The starting design is a 63-residue minibinder that rests two helices and their connecting loop against its target, a DUF411 domain-containing protein from Alphaproteobacteria.

Target sequence: MKTFTRRSALCLGAAALGLVIVPARGNGGGSEVTVWKDPYCGCCGGWIAHMEASGFQVQSVDLEDMEAFKDQRGVPADLRSCHTAEVESYLIEGHVPAAAITALLAARPSAVQGLAVAGMPSGSPGMEGPDGSPADQYDVIAFGEGEQSVFMRFAGKQQL

Starting design: GEEEMREFYRELLEEFPKEEVEEMWEILKDSPKAKRLFRRSKSYGMPLEELYKDMLKLAEDLA

Backbone model:
Amino acid sequence: MKTFTRRSALCLGAAALGLVIVPARGNGGGSEVTVWKDPYCGCCGGWIAHMEASGFQVQSVDLEDMEAFKDQRGVPADLRSCHTAEVESYLIEGHVPAAAITALLAARPSAVQGLAVAGMPSGSPGMEGPDGSPADQYDVIAFGEGEQSVFMRFAGKQQL
Amino acid sequence: GEEEMREFYRELLEEFPKEEVEEMWEILKDSPKAKRLFRRSKSYGMPLEELYKDMLKLAEDLA
């Protein structure tokens, strides 16, 4: 059962918004994101919430064998994390900040298959610690056609 | 392996309430699902607290 665990309270986008929500229209606004994850993955939910707060429409699919799925979709083994998503034909692996996804969609590079954040860096979206906790610096890697390159860098959720 | 999961159990006993950890372990120690969840999560570098939360959810479902 997909739940309301997301803040649909912001469906208020309806009224005020016309006001407040001004921001509901980011570059990723309205884009549909499908997320594949293990049923028991708690941190995946945090990433989903981050994406929804950034204006994406997220649907999730629970899978028992994420590794077989990642193999089938071509996620490089060295870039893997707890969930895999897709937006507009790009794969998004792991706790990739919405800002990086928005930049990807604005550029739409033809040689790139997807973006990845390997592992689970502290402070990345969905991996936040208590206020004031140190955050890791990490790369968002673009991958495709057997190549990998640094697309953007972050400390926590802040682009460097 | 089974040795790595036993070490995980010992780590949990040091960090979290003993009774909760022991109850979870009795449910999960021989569960193929728990072994798969453990192995996958460790491969991604999942923090101890997050893995424990996920394992507790699994234990609830299997109990």

On binder helix 3, R40 forms a salt bridge with the target's D38, while Y44 hydrogen-bonds to the target's E67 and lies against its R80, S81 and C82. In the binder's loop, M46 and P47 meet the target's M120 and M127, respectively. On helix 4, D54, K57, L58 and D61 gather around the target's Y40, a loop residue. D61 hydrogen-bonds to this tyrosine, and D54 to the backbone of the target's G42.

All structures and changes in binding described here are computed predictions, and none has been measured.

## Candidate 1: L51I and D61A

With L51I and D61A, predicted affinity falls. The binder's L51 has no lasting target contact, whereas D61 hydrogen-bonds to the target's Y40, which alanine's side chain cannot do. That loss is a plausible cause, but the mutations come together and the model finds no reliable placement for the candidate.

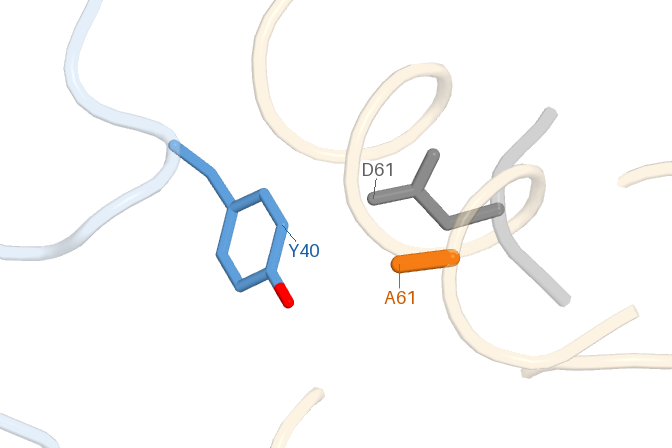
D61A beside the target's Y40, with the old side chain in gray, the new one in orange and target residues in blue. Throughout, dashed lines are the polar contacts of just the one model drawn; only those that persist from model to model count as bonds in the text.

## Candidate 2: R40Q

R40Q brings a large predicted gain and becomes the best design so far. Arginine's salt bridge with the target's D38 gives way to glutamine hydrogen bonds with the backbone of the target's E64, M66 and E67. The binder's R36 also gains a salt bridge with the target's E64, and Y44 reaches the target's K70. The shorter, neutral side chain may let helix 3 settle more favorably.

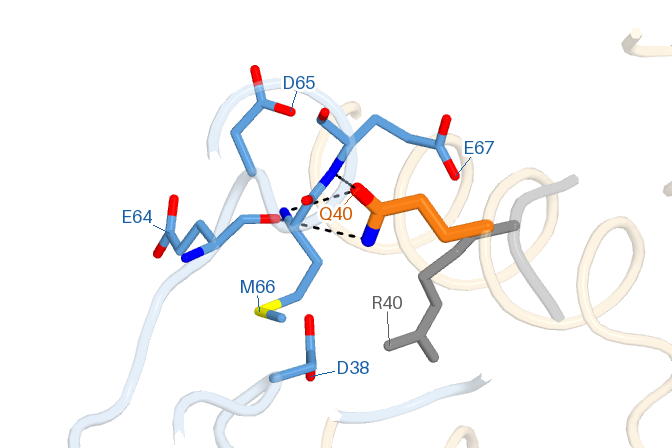
R40Q with the target's D38 and E64 through E67.

## Candidate 3: Y44Q and D61Y

Y44Q with D61Y is far less likely to bind, by the model. Glutamine hydrogen-bonds to the backbone of the target's S81 but lacks the ring's contacts with the target's K70 and R80. Tyrosine at 61 touches the target's Y40 without aspartate's hydrogen bond, and the binder's K33 loses a salt bridge with the target's E64. Either mutation could be responsible.

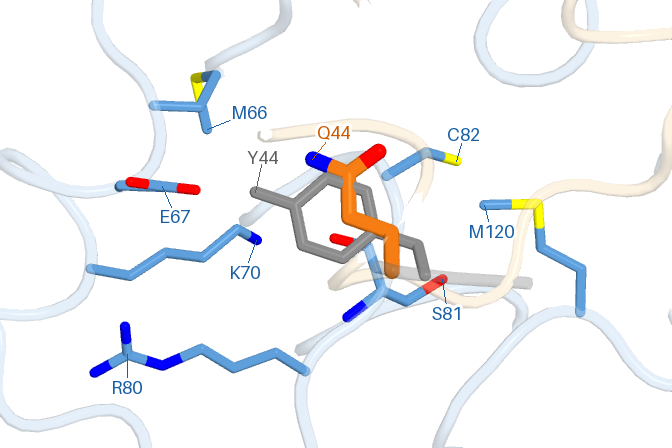
Y44Q among the target's E67, K70, R80, S81 and C82.

## Candidate 4: E50K and D54E

Together, E50K and D54E are predicted to destabilize the complex greatly. The binder's E50 only grazes the target's C43, while D54 sits against the target's Y40 and C41 and bonds to its G42 backbone. A longer acid may fit poorly there, though without a dependable pose its effect cannot be separated from the charge reversal at 50.

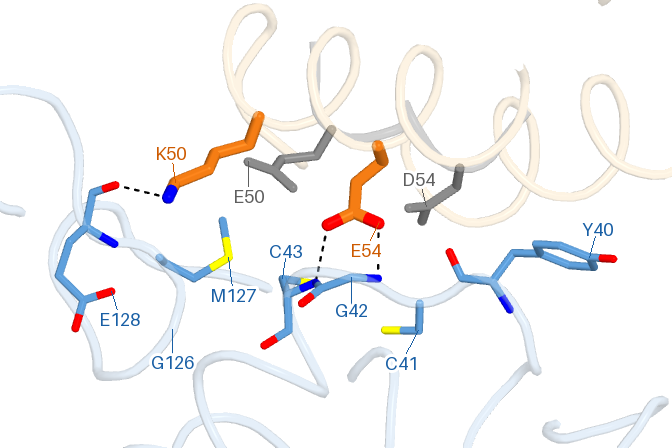
D54E and E50K near the target's Y40 through C43 and M127.

## Candidate 5: L37W and D54N

Predicted affinity falls sharply with L37W and D54N. Tryptophan adds a hydrogen bond to the target's D38 and contact with its Y40. Asparagine keeps the bond to the target's G42 backbone but loses contact with C41 beside it. Meanwhile, the binder's R36 loses its salt bridge with the target's E64. Added bulk at 37 or lost charge at 54 may outweigh the new contacts.

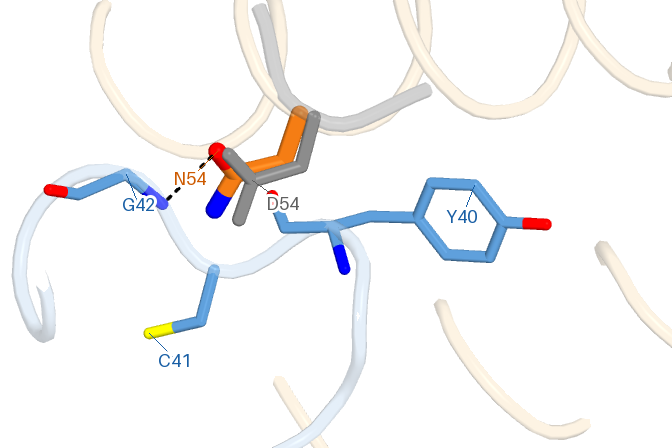
D54N beside the target's Y40, C41 and G42.

## Candidate 6: L58K

L58K alone causes a large predicted loss. Leucine lies against the ring of the target's Y40, and with lysine no convincing pose emerges. The likely lesson is that this ring prefers a substantial nonpolar neighbor at binder position 58.

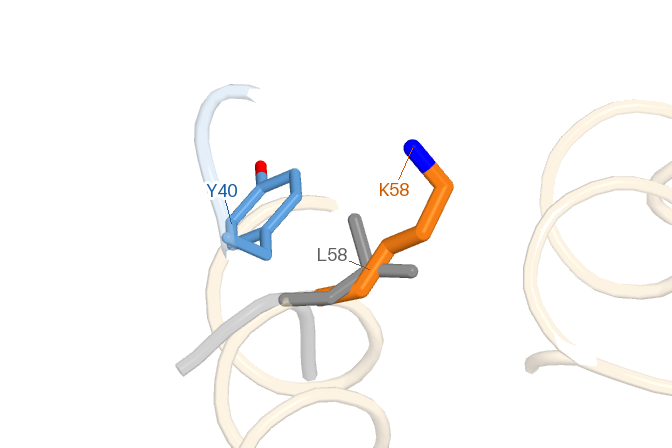
L58K next to the target's Y40.

## Candidate 7: Y44T and D61K

The candidate carrying Y44T and D61K is far inferior by the score. Threonine is probably too small to span the target's K70 and R80 through C82 as tyrosine does, and lysine replaces an acid that bonds to the target's Y40. The resulting pose is uncertain, and neither mutation can be singled out.

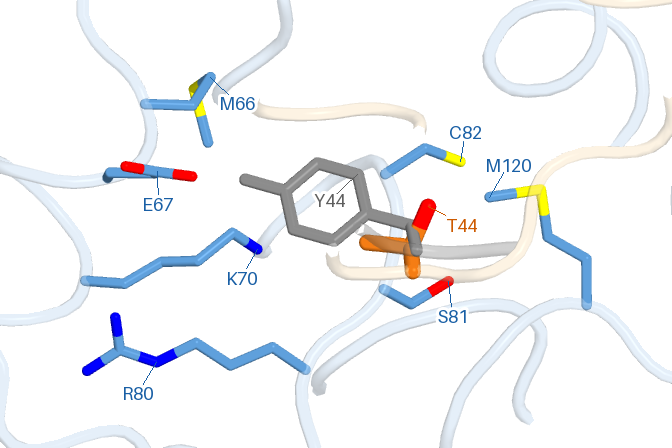
Y44T facing the target's E67, K70, R80, S81 and C82.

## Candidate 8: R39W and Q40G

R39W and Q40G make binding much less likely, by the model. The binder's R39 only brushes the target's E67, but Q40 bonds to the target's backbone in that region. Glycine removes that side chain and tends to weaken helices. This may explain the lack of a reliable pose, although the bulky tryptophan could also contribute.

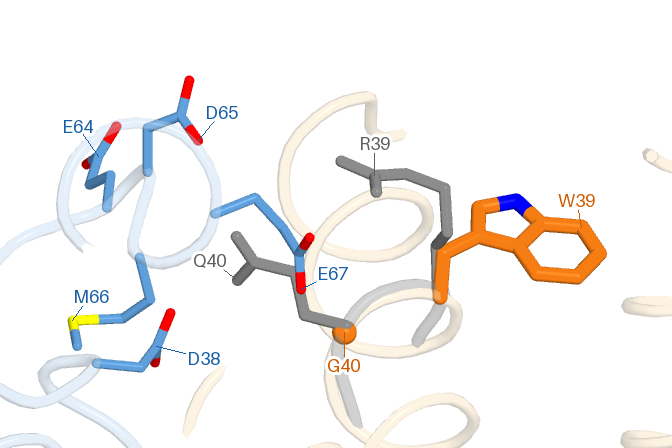
Q40G and R39W laid onto the earlier design's pose, near the target's D38 and E64 through E67.

## Candidate 9: S43R and K57R

S43R and K57R are predicted to stabilize the complex, and both join R40Q in the best design so far. Serine hardly reaches the target's E67, whereas the long, positive arginine forms a salt bridge with it, and Q40 stops leaning on that glutamate. At 57, packing against the target's Y40 becomes a hydrogen bond to its backbone. This candidate alone cannot apportion the credit.

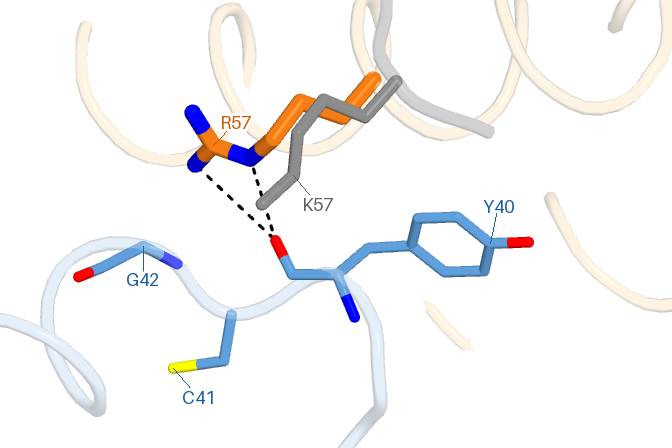
K57R beside the target's Y40, C41 and G42.

## Candidate 10: M46I and D54S

A large predicted loss follows M46I and D54S. Isoleucine touches the target's C82 instead of M120, and serine bonds to the target's backbone at Y40 instead of G42. The binder's P47 also loses the target's M127, and R43 comes near the like-charged R80 of the target. Both the loop and helix 4 appear less well seated.

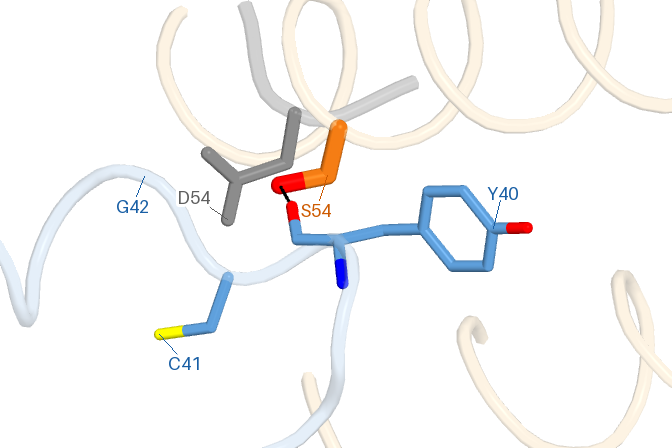
D54S with the target's Y40, C41 and G42.

## Candidate 11: K42R

K42R leaves predicted affinity essentially unchanged and is not kept. Neither side chain makes steady contact with the target, and both are positive, so there is little reason to expect a difference.

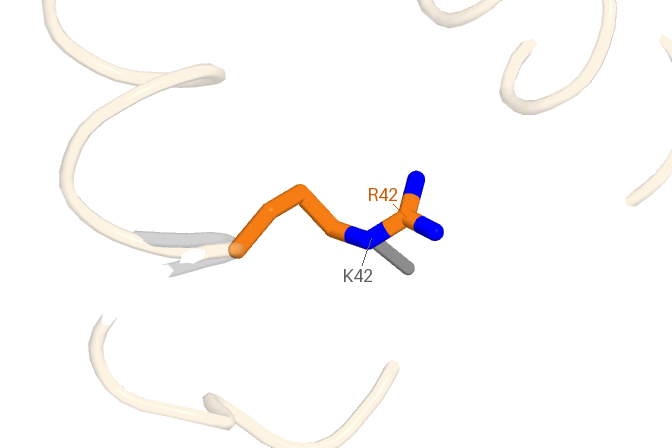
K42R, with no target residue close enough to be drawn.

## Candidate 12: R43H and R57K

R43H with R57K is inferior by the score. Histidine, shorter and mostly uncharged, loses the salt bridge and scarcely meets the target's E67. Lysine returns to packing on the target's Y40, without the backbone hydrogen bond. Either lost interaction could account for the result.

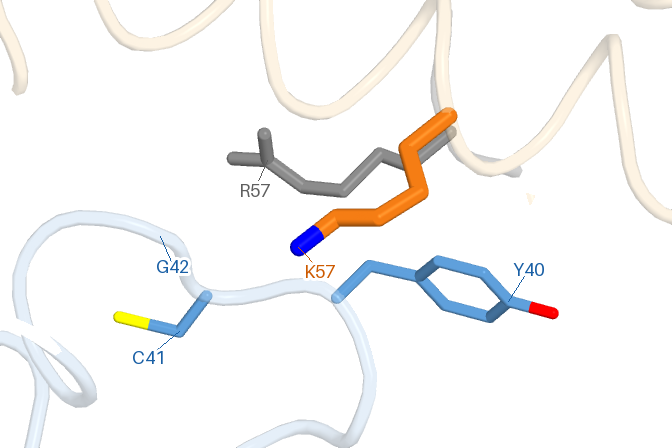
R57K near the target's Y40, C41 and G42.

## Candidate 13: S41A and M55L

Predicted affinity rises with S41A and M55L, and both are carried into the best design so far. Neither position has steady target contact before or after, so direct contacts do not explain the gain. Alanine and leucine both favor helices and may adjust the binder's own packing.

Other binder residues do rearrange. R36 gains a salt bridge with the target's D38, L37 moves from that aspartate to the target's Y40, and Q40 trades bonds to the target's E64 and M66 backbone for one to D38.

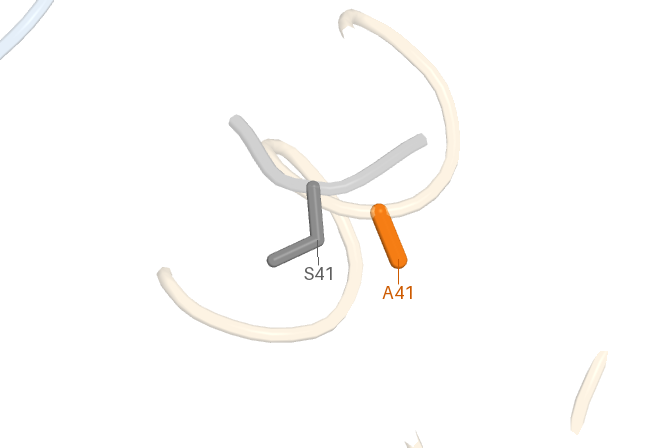
S41A, with no target residue near enough to be drawn.

## Candidate 14: R36E and L58A

R36E and L58A are predicted to destabilize the complex severely. Arginine's salt bridges with the target's D38 and E64 disappear, and glutamate puts a negative charge near the latter. The binder's K33 takes over those bridges, apparently without making up the loss. Alanine at 58 still touches the target's Y40 but offers less surface, so both mutations may cost something.

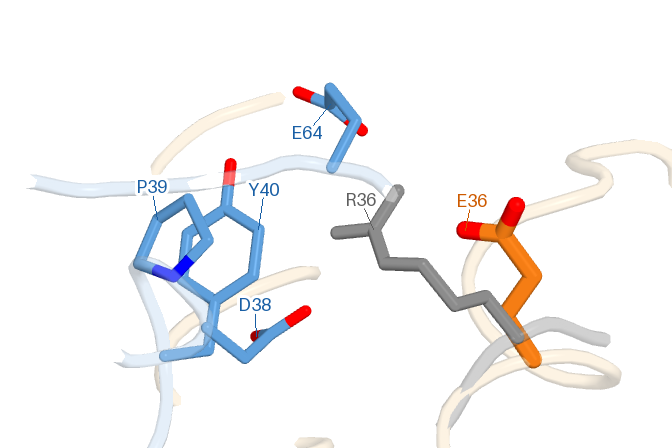
R36E among the target's D38, P39, Y40 and E64.

## Candidate 15: D61W

With D61W alone, the binder is far less likely to bind, by the model. Aspartate touches and hydrogen-bonds to the target's Y40, while the tryptophan version has no trustworthy pose. Together with the earlier replacements here, this suggests that the tyrosine wants a compact hydrogen-bond acceptor.

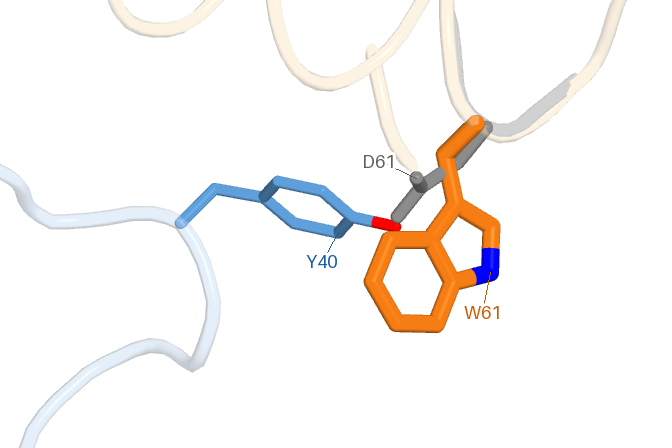
D61W laid onto the earlier design's pose, beside the target's Y40.

## Candidate 16: Q40H and E50W

Q40H with E50W is about level by the score and is not adopted. Histidine gives up glutamine's hydrogen bond to the target's D38 and rests on its M66. Tryptophan lies against the target's C43 and M127, which glutamate only skims. The effects may cancel, or both may be small.

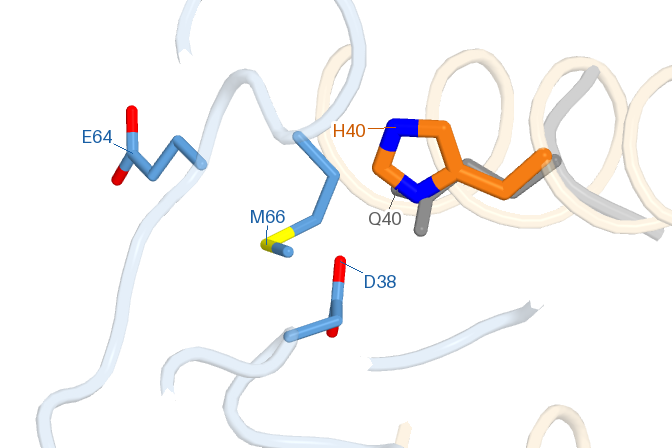
Q40H with the target's D38, E64 and M66.

## Candidate 17: D54E

D54E on its own makes predicted affinity fall steeply. Glutamate bonds to the target's backbone at C43 instead of G42 and loses contact with its Y40. The pose shifts, separating the binder's L37 from that tyrosine and breaking R43's salt bridge with the target's E67. Since the charge is unchanged, the extra methylene seems enough to displace the interface.

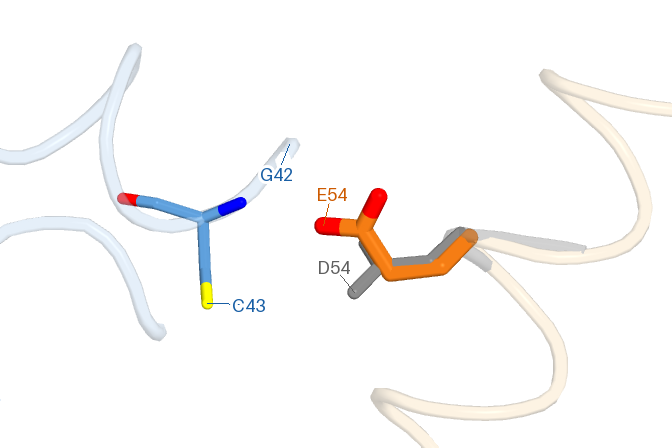
D54E near the target's G42 and C43, with the old binder laid onto the new pose.

## Candidate 18: R57K

R57K alone gives no appreciable predicted gain or loss, and arginine stays. A hydrogen bond to the backbone of the target's Y40 is exchanged for packing on that residue, apparently an even trade. By inference, position 43 probably drives the outcomes of candidates 9 and 12, although the background here differs.

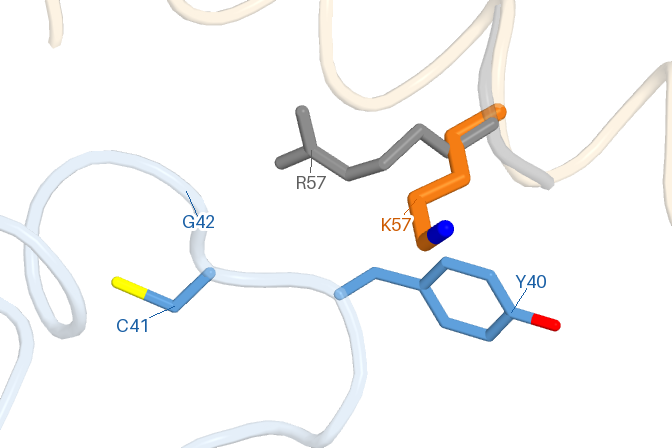
R57K alongside the target's Y40, C41 and G42.

## Candidate 19: L58P and D61L

L58P and D61L produce a large predicted loss. Both original side chains contact the target's Y40. Proline is likely to disrupt helix 4, and leucine cannot supply aspartate's hydrogen bond. The model cannot place this candidate with confidence, leaving each mutation's share unknown.

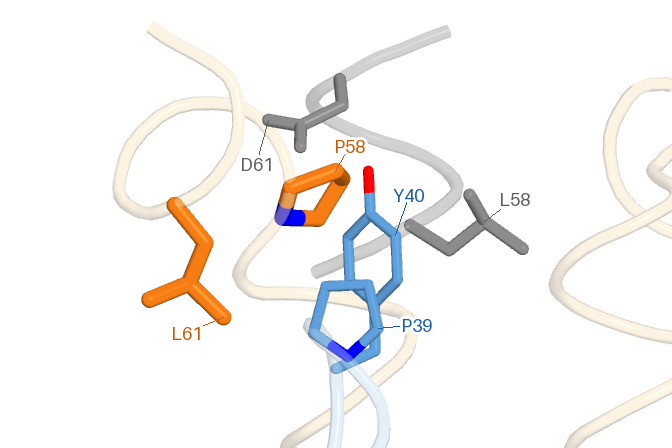
D61L and L58P laid onto the earlier design's pose, near the target's P39 and Y40.

## What the target wants

The best design overall is candidate 13, carrying R40Q, S41A, S43R, M55L and K57R. It is far more likely to bind than the start, by the model, and its interface is predicted with confidence.

Final design: GEEEMREFYRELLEEFPKEEVEEMWEILKDSPKAKRLFRQAKRYGMPLEELYKDLLRLAEDLA

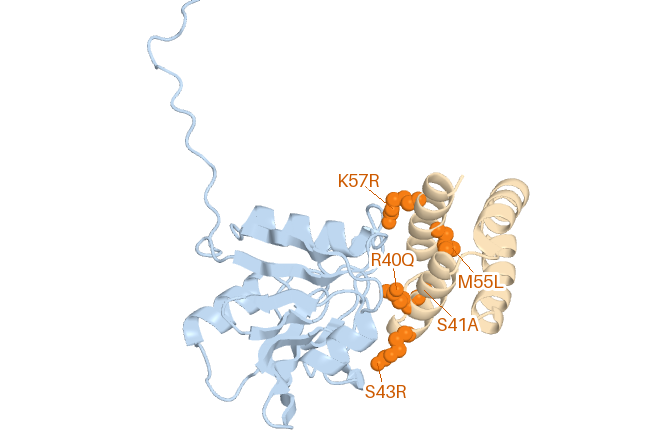
The whole final complex, with the target in pale blue, the binder in pale orange and side chains that differ from the start as orange spheres.

Around the target's Y40 and G42, the predictions favor a precise fit: a short aspartate at binder position 54, a nonpolar leucine at 58 and a hydrogen-bonding aspartate at 61. Each has a single mutation with a large predicted loss. L37 adds packing on the tyrosine, and either arginine or lysine serves at 57.

Along the target's acidic D38, E64 and E67, they favor arginines at binder positions 36 and 43, with glutamine preferred over arginine at 40. They also favor retaining the broad ring of Y44 against the target's K70 and R80 through C82, and M46 and P47 against its M120 and M127, though support for 36, 43, 44 and 46 comes from paired mutations and P47 is untested. Away from the interface, A41 and L55 help as a pair.

The predictions argue against lengthening binder residue 54, putting charge or proline at 58, adding bulk at 61, shrinking 44, or facing the target's acidic patch with another acid.